# Editing a nanobody against a Streptococcus suis MucBP protein

Our starting design is a 125-residue nanobody, modelled with all three of its CDR loops against a MucBP domain-containing protein from Streptococcus suis.

Target sequence: AHAPENGVVKEGEQTITYEYKEKVETPVVKTGSVVARYVIEGTEDEIADDKSVKPTDTPVDEPYGDTPPATITKDGKTYELVRTRTNEGDAPSNGTVVEGEQTITYEYKEKVETPV

Starting nanobody: QVQLVESGGGLVQAGGSLRLSCAASGRTGSIRVMGWFRQAPGKEREFVAAIGRRLGTTYYADSVKGRFTISRDNAKNTVYLQMNSLKPEDTAVYYCAASLTSPGAQSPEDNYDYWGQGTQVTVSS

Predicted starting complex, target first:
Amino acid sequence: AHAPENGVVKEGEQTITYEYKEKVETPVVKTGSVVARYVIEGTEDEIADDKSVKPTDTPVDEPYGDTPPATITKDGKTYELVRTRTNEGDAPSNGTVVEGEQTITYEYKEKVETPV
Amino acid sequence: QVQLVESGGGLVQAGGSLRLSCAASGRTGSIRVMGWFRQAPGKEREFVAAIGRRLGTTYYADSVKGRFTISRDNAKNTVYLQMNSLKPEDTAVYYCAASLTSPGAQSPEDNYDYWGQGTQVTVSS
């Protein structure tokens, strides 16, 4: 039915316009988000600002993927990527959006320069 | 390790508003989600709202959507619940909770690791 309207039916000889409109509920779209954080291996010590991989209004089931930087420099130190953390509560670097704020945790280790 | 302290509860007439606050202290860096639950007399504790720490992603129980708003101030490690258009059925003890994981939109209370003492909200008709 086009142009819904509360219960009023107006008919011509050739045309029936049916409008119903009690209370039209907009379908609820479930959404989520994906954020990446960058920490020192085995700690919660952050070495870079968060990256928004998918914003807070991303529809559920939207695919996401993220590639972290191979290195991060902070306070004159160079850190190199070790792994994507897989603890409880950590999101994979690739997946699909679910309801919630999913957090990808990338772990980094300070690069130790070999003495010359 | 994390302590949560609620404030802002009280008595209010139907149609009124209240704002609850929950300040987190201690090792708050591991918190991923903070939220609110409520328990009316003789009922099980139920989810109300939650907010993600990093992006501010929000979730609401259907019974409060459009009336309640959860927000945060990360600098103060505080979350707020603005409760508008209050109804007598909103009368309950409201509990702040924090999770070290990223639970879904409406997660069971066992997914929350830390809890406040609760604050009473009473809505008179």
């Amino acid at each position: 039915a086009h142009a819904p309207e509360n219960g009023v039916v107006k008919e011509g000889e050739q045309t029936i316009t049916y409008e119903y409109k009690e209370k039209v509920e907009t379908p609820v779209v479930k959404t989520g988000s994906v954020v990446a954080r960058y920490v020192i291996e085995g700690t919660e010590d952050e070495i870079a600002d968060d990256k928004s991989v998918k914003p807070t209004d991303t529809p559920v089931d939207e695919p996401y993927g993220d590639t972290p930087p191979a290195t991060i420099t902070k306070d004159g130190k160079t850190y190199e990527l070790v792994r994507t953390r897989t603890n409880e509560g950590d999101a994979p670097s690739n997946g699909t959006v679910v309801e919630g704020e999913q957090t990808i945790t990338y772990e980094y280790k300070e690069k130790v320069e070999t003495p010359v | 390790q994390v302590q949560l302290v609620e404030s802002g509860g009280g008595l209010v007439q139907a149609g009124g508003s209240l704002r609850l606050s929950c300040a987190a202290s201690g090792r708050t860096g591991s918190i991923r989600v903070m939220g609110w639950f409520r328990q009316a007399p003789g009922k099980e504790r139920e989810f109300v709202a939650a907010i993600g720490r990093r992006l501010g992603t929000t979730y609401y129980a259907d019974s409060v959507k459009g009336r309640f708003t959860i927000s945060r101030d990360n600098a103060k490690n505080t979350v707020y619940l603005q409760m508008n258009s209050l109804k007598p059925e909103d009368t309950a003890v409201y509990y702040c909770a924090a999770s070290l994981t990223s639970p879904g939109a409406q997660s069971p209370e066992d997914n929350y690791d830390y809890w406040g003492q609760g604050t009473q909200v009473t809505v008179s008709s």

Residues are numbered sequentially along each chain, without an antibody numbering scheme. Every structure and binding effect here is computed; none is measured.

How does the nanobody sit? The backbone of its CDR2, from Arg53 to Thr57, hydrogen bonds to the target's Glu101. Within that loop, Arg54 forms salt bridges with the target's Glu46 and Asp50, Leu55 lies on the target's Val35, and Tyr59 meets the target's Gly100. From CDR1, Arg32 pairs with the target's Asp90, while CDR3 touches the target's Glu88, Gly89, Glu99 and Glu101.

Each new design is made from the best so far, which we call the parent, and compared with it.

## L55M

How should L55M rank against the parent in predicted binding? Far below it.

The binder's Leu55 packs on the target's Val35 and Glu101, and its backbone hydrogen bonds to that glutamate. With methionine there is no reliable pose to inspect. Both side chains are hydrophobic, so leucine's particular shape may matter here. We keep the starting design.

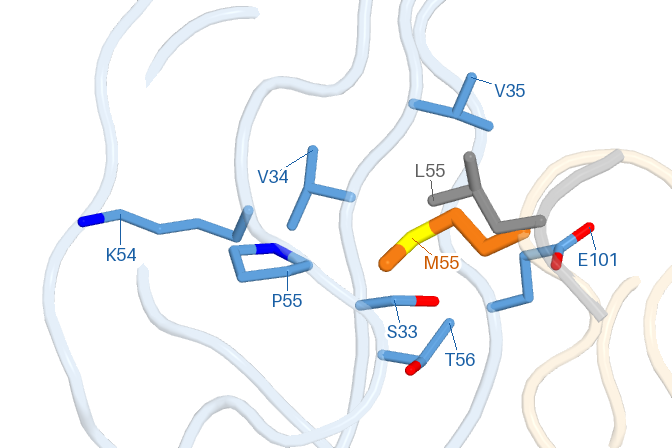
L55M overlaid on the parent's pose near the target's Val35 and Glu101, with the old side chain gray, the new one orange and target residues blue. Each close-up shows one of several predicted models, with close polar atoms joined by dashes; the discussion ignores those that don't recur across predictions.

## Y59I

Is Y59I predicted to be an improvement on the parent? Yes, an improvement.

Tyrosine at this CDR2 position rests on the target's Gly100 and hydrogen bonds to its backbone. Isoleucine gives up that bond but lies against both Glu99 and Gly100 of the target, and the binder's Thr57 now reaches Gly100 too. A compact hydrophobic group seems to fit this loop well enough to repay the lost bond. This design becomes the parent.

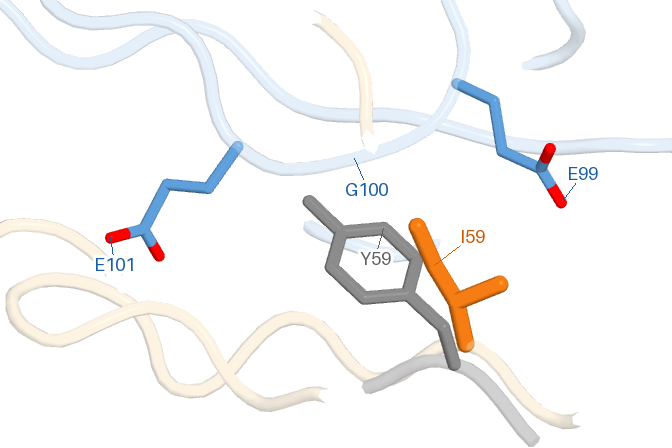
Y59I beside the target's Glu99, Gly100 and Glu101.

## T57S

How would T57S change the interaction with the target? It is predicted to weaken it.

The binder's Thr57 packs against the target's Gly32, Ser33, Thr56, Gly100 and Glu101. Serine still hydrogen bonds to the target's Ser33, but loses the packing on Gly32, Ser33 and Thr56, and bonds to Glu101 only through its backbone. Removing a methyl group probably leaves this spot underfilled. Threonine stays.

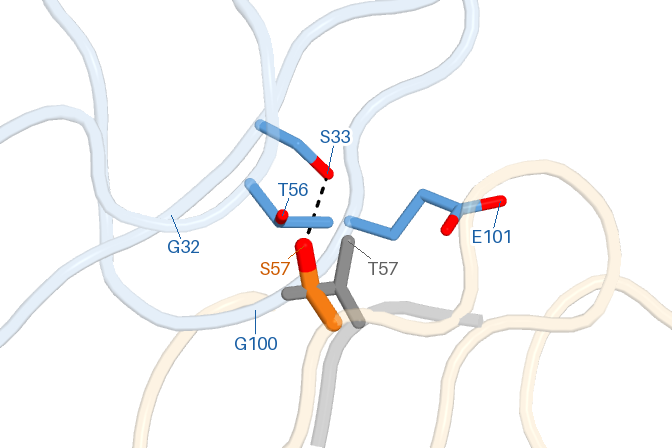
T57S among the target's Gly32, Ser33, Thr56 and Glu101.

## I59K

Where should I59K rank in predicted binding? Far below the parent.

The binder's Lys59 makes a salt bridge with the target's Glu99, and its Ser102 gains a hydrogen bond to the backbone of the target's Thr103. But the contact with the target's Gly100, which both tyrosine and isoleucine make, is gone. Covering that glycine may be worth more than pairing charges, since burying charged groups costs them their water. We keep isoleucine.

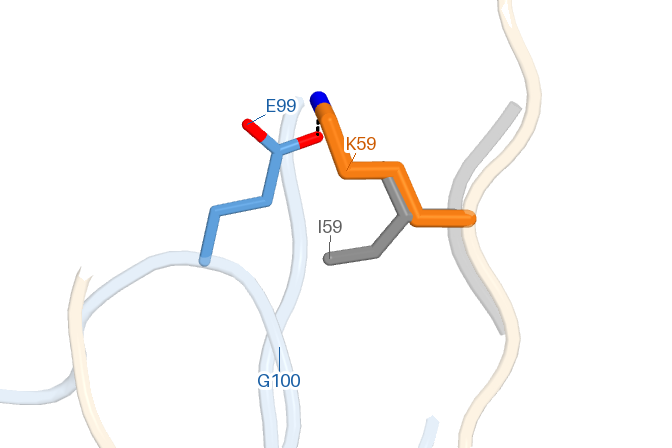
I59K next to the target's Glu99 and Gly100.

## R54D

Is R54D expected to improve on the parent? No, it is a large step backward.

The binder's Arg54 bridges to the target's Glu46 and Asp50, despite lying near the target's positive Arg37. Aspartate loses those bridges and puts a negative charge near the target's Asp50 and Glu101. The binder's Arg32 also trades the target's Gly89 and Asp90 for Glu46, and the backbone of its Arg53 lets go of Glu101. Lost attraction and new repulsion plausibly both contribute. Arginine stays.

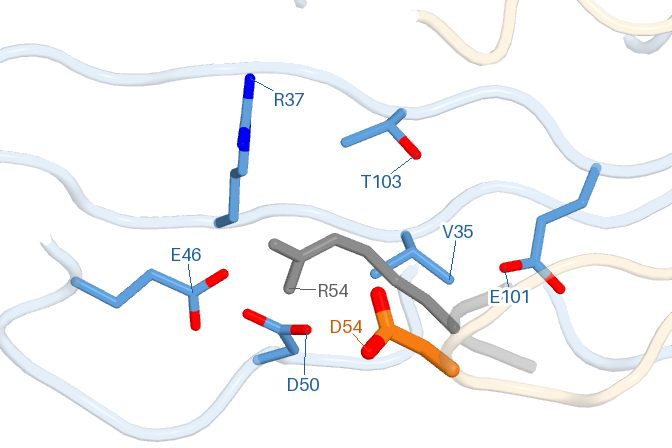
R54D with the target's Arg37, Glu46, Asp50 and Glu101.

## G104P

What would G104P do to the interaction? Probably little: predicted binding is about the same.

In CDR3, glycine and proline alike only graze the target's Glu99. The binder's Ser102 gains contact with the target's Gln102, while its Thr101 loses the target's Glu88. The loop appears to tolerate a stiffer residue without profiting from it, and the parent is unchanged.

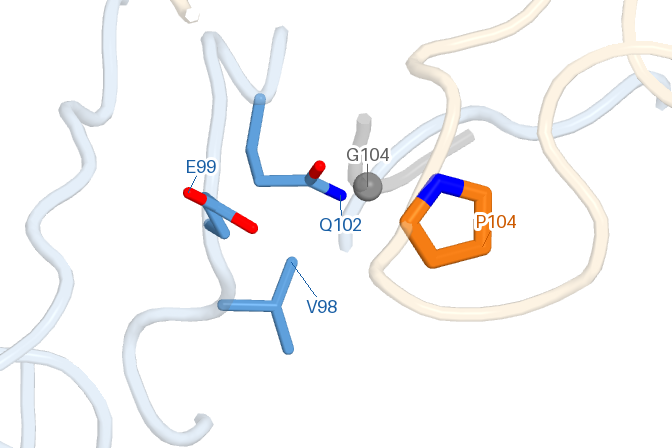
G104P near the target's Val98, Glu99 and Gln102.

## R54N

How should R54N rank against the parent? Far below it in predicted binding.

The binder's Asn54 hydrogen bonds to the target's Asp50, but arginine's salt bridges are lost and the pose shifts. The binder's Arg27 finds the target's Asp45, while its Arg32 and Arg53 lose the same bonds as with aspartate. Since asparagine is neutral, repulsion alone cannot explain both results. The site appears to need arginine's reach, its positive charge, or both. We keep it.

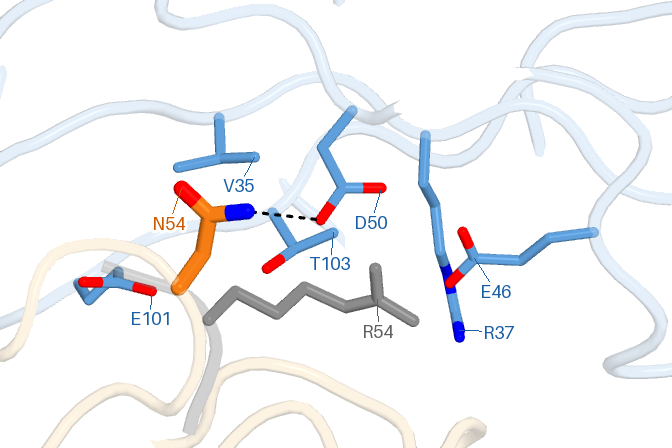
R54N with the target's Val35, Glu46 and Asp50.

## S30V and L55V

Are S30V and L55V together a predicted improvement? No, a large step backward.

At binder position 30 in CDR1, either residue merely brushes the target's Glu44. The binder's Val55 keeps leucine's contacts with the target's Val35 and Glu101, including the backbone hydrogen bond. The contacts do not explain the drop, and neither edit can be blamed separately. Both are discarded.

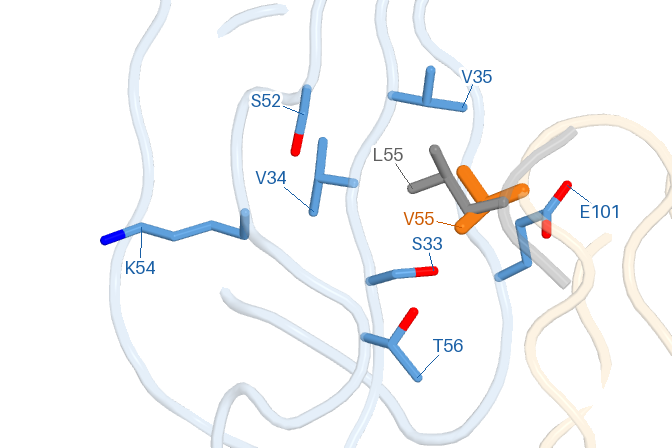
L55V beside the target's Ser33, Val35 and Glu101.

## T57Q

How would T57Q change the interaction? It is predicted to strengthen it.

Glutamine keeps threonine's packing partners. It gives up the side-chain hydrogen bonds to the target's Ser33 and Glu101, but forms others with the target's Thr31 and the backbone of its Asp57, while its own backbone bonds to Glu101. Elsewhere, the binder's Thr101 loses contact with the target's Glu88. The longer side chain seems to fill the site while carrying an amide to more distant partners. This is our new parent, with Gln57 and Ile59.

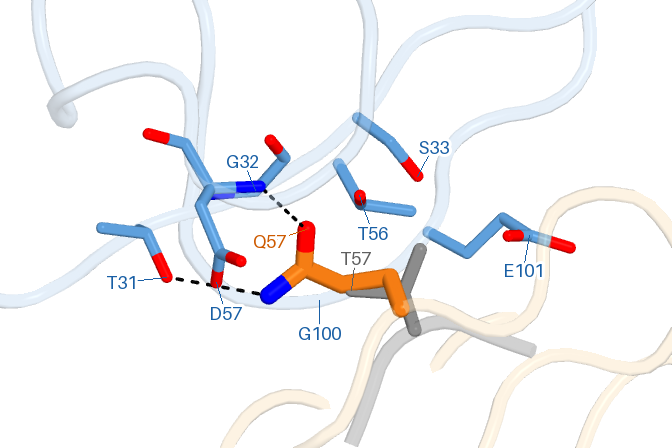
T57Q among the target's Thr31, Ser33, Asp57 and Glu101.

## S102P and A105K

Where should a design with S102P and A105K rank? Its predicted binding falls far below the parent's.

In the parent's CDR3, Ser102 hydrogen bonds to the backbone of the target's Glu101, and Ala105 rests on the target's Glu99. The edited design has no dependable pose. Proline removes a hydroxyl and constrains the loop, and lysine needs more room than alanine, so either could be responsible. Neither is carried forward.

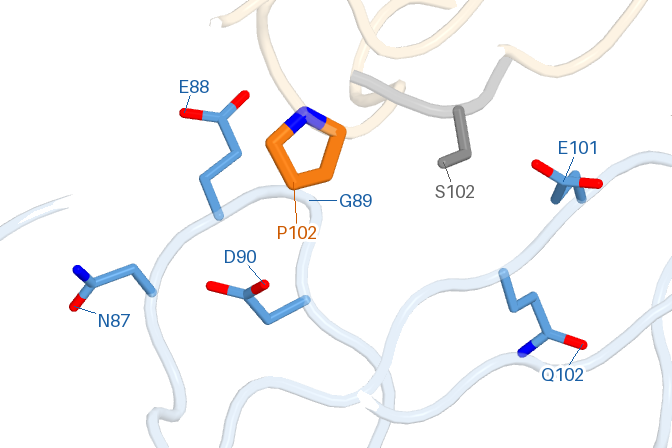
S102P overlaid on the parent's pose near the target's Gly89, Glu101 and Gln102.

## Q57L

Is Q57L expected to be an improvement? No, it is far worse.

Leucine has roughly glutamine's bulk, but its side chain cannot bond to the target's Thr31 or Asp57, and no convincing pose emerges. Serine, threonine and glutamine all make side-chain hydrogen bonds here, which suggests that this site needs polarity as well as filling. Glutamine stays.

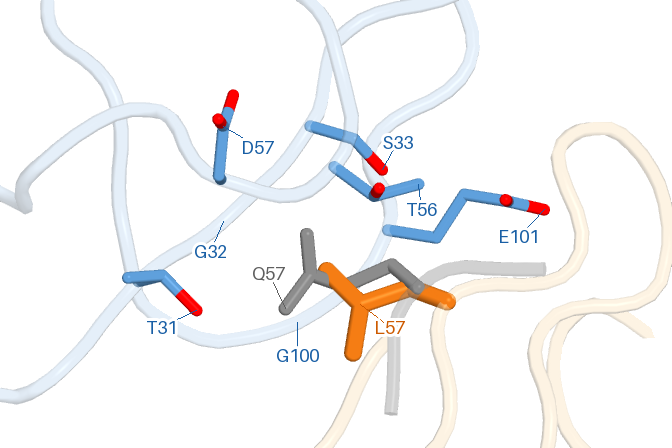
Q57L near the target's Thr31, Thr56 and Asp57.

## G56R and Q57L

How would G56R with Q57L change the interaction? The prediction is a much weaker one.

The binder's Gly56 belongs to the stretch of backbone bonded to the target's Glu101, and its Gln57 bonds to the target's Thr31 and Asp57. With both replaced, the pose is again uncertain. Q57L does this by itself, so we learn only that arginine does not rescue it. The parent stands.

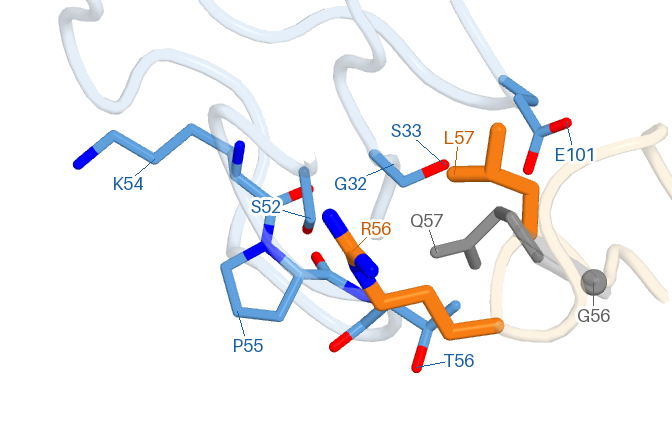
G56R and Q57L overlaid on the parent's pose near the target's Ser33, Thr56 and Glu101.

## L100H and P103Y

How should L100H with P103Y rank in predicted binding? Above the parent.

Neither Leu100 nor Pro103 in the binder's CDR3 touches the target consistently, and nor does His100. Tyr103, however, packs against the target's Gly89, Val98, Gly100 and Gln102, and makes a backbone-to-backbone hydrogen bond with its Glu101. The binder's Leu55 also gains contact with the target's Ser52.

Tyrosine offers a broad ring and a backbone NH, which proline lacks. That makes it the likelier contributor, although no design separates the two edits. Both pass into the new parent.

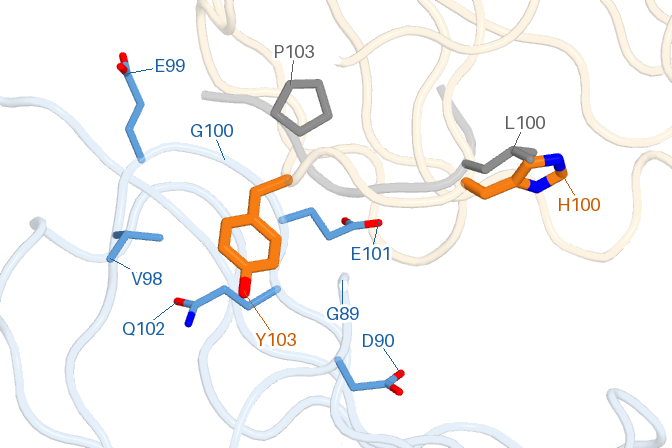
L100H and P103Y with the target's Gly89, Val98, Gly100, Glu101 and Gln102.

## R54F and I59Y

Do R54F and I59Y together improve predicted binding? No, they set it far back.

The design cannot be placed on the target with confidence. Phenylalanine cannot reproduce arginine's salt bridges with the target's Glu46 and Asp50, and tyrosine undoes the earlier gain from isoleucine, which lies on the target's Glu99 and Gly100. Both may hurt, in unknown shares. We keep the parent.

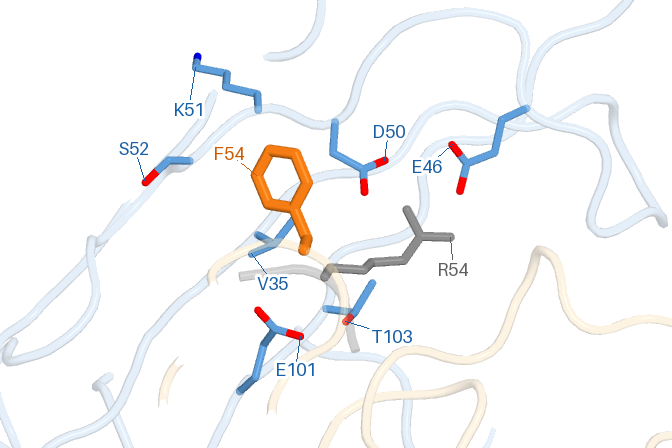
R54F near the target's Val35, Glu46 and Asp50.

## Q57T

What would Q57T do to the interaction? It is expected to weaken it.

Threonine recovers its hydrogen bonds to the target's Ser33 and Glu101 but loses glutamine's to Thr31 and Asp57. The binder's Leu55 also slips off the target's Ser52. The preference for glutamine thus holds with the edited CDR3, and we retain it.

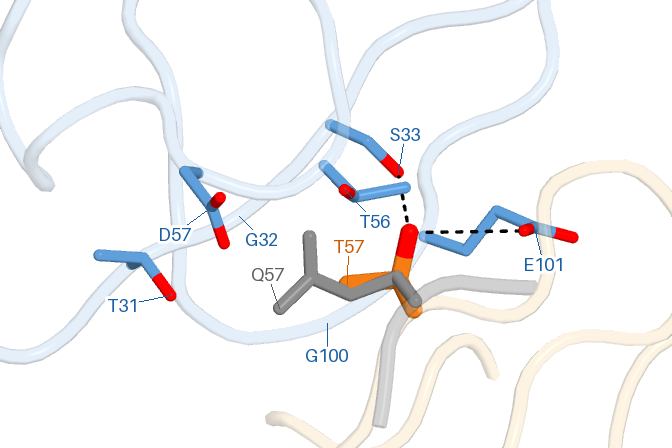
Q57T among the target's Thr31, Ser33, Asp57 and Glu101.

## G52E

How should G52E rank against the parent? Far below it in predicted binding.

The binder's Gly52 only just reaches the target's Glu101, and with glutamate no trustworthy pose is found. A larger, negative side chain could crowd the loop or repel the very residue that CDR2 wraps around. Even a light contact may mark a place with little room. Glycine stays.

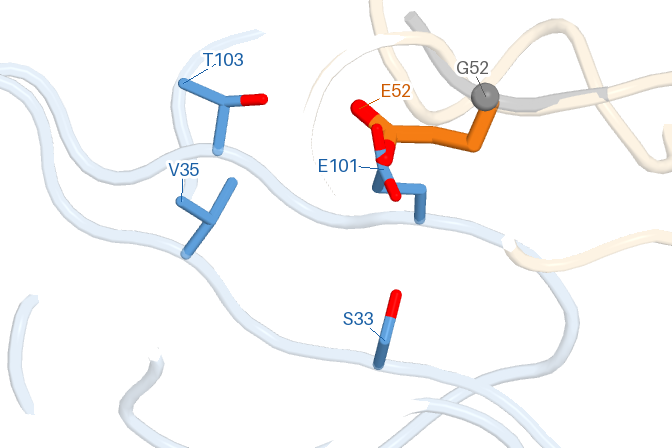
G52E overlaid on the parent's pose near the target's Val35, Glu101 and Thr103.

## What the target asks of a binder

The best design carries T57Q, Y59I, L100H and P103Y. Its predicted binding is far better than the starting design's, and its interface is modelled with confidence.

Best design: QVQLVESGGGLVQAGGSLRLSCAASGRTGSIRVMGWFRQAPGKEREFVAAIGRRLGQTIYADSVKGRFTISRDNAKNTVYLQMNSLKPEDTAVYYCAASHTSYGAQSPEDNYDYWGQGTQVTVSS

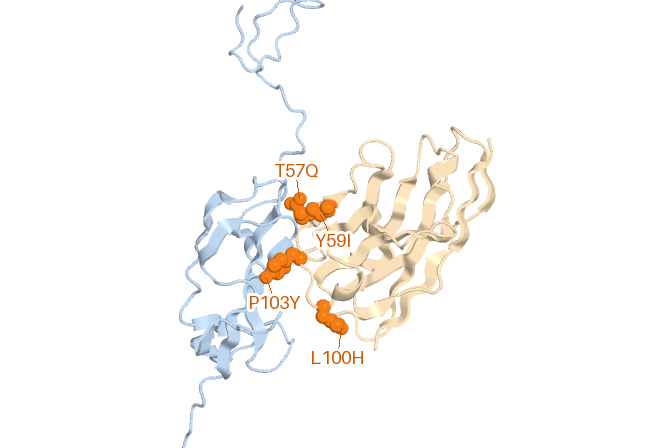
The final complex, with the target pale blue, the binder pale orange and side chains that differ from the start as orange spheres.

So what do the predictions favor? They favor a CDR2 whose backbone wraps the target's Glu101, with glycine kept at binder position 52 and leucine at 55, against the target's Val35. Binder position 54 wants a long, positive side chain for the target's Glu46 and Asp50. Position 57 does best with a long, polar one that reaches the target's Thr31 and Asp57, and position 59 with a compact hydrophobic one over the target's Glu99 and Gly100.

Beyond CDR2, the favored design keeps Arg32 paired with the target's Asp90. Its Tyr103, tested only alongside His100, lies across the target's Gly89, Val98, Gly100 and Gln102.

The predictions argue against glutamate at binder position 52, short neutral or acidic residues at 54, methionine at 55, and serine or leucine at 57. They also disfavor lysine at 59: even on this acidic target, a new salt bridge need not make a better design.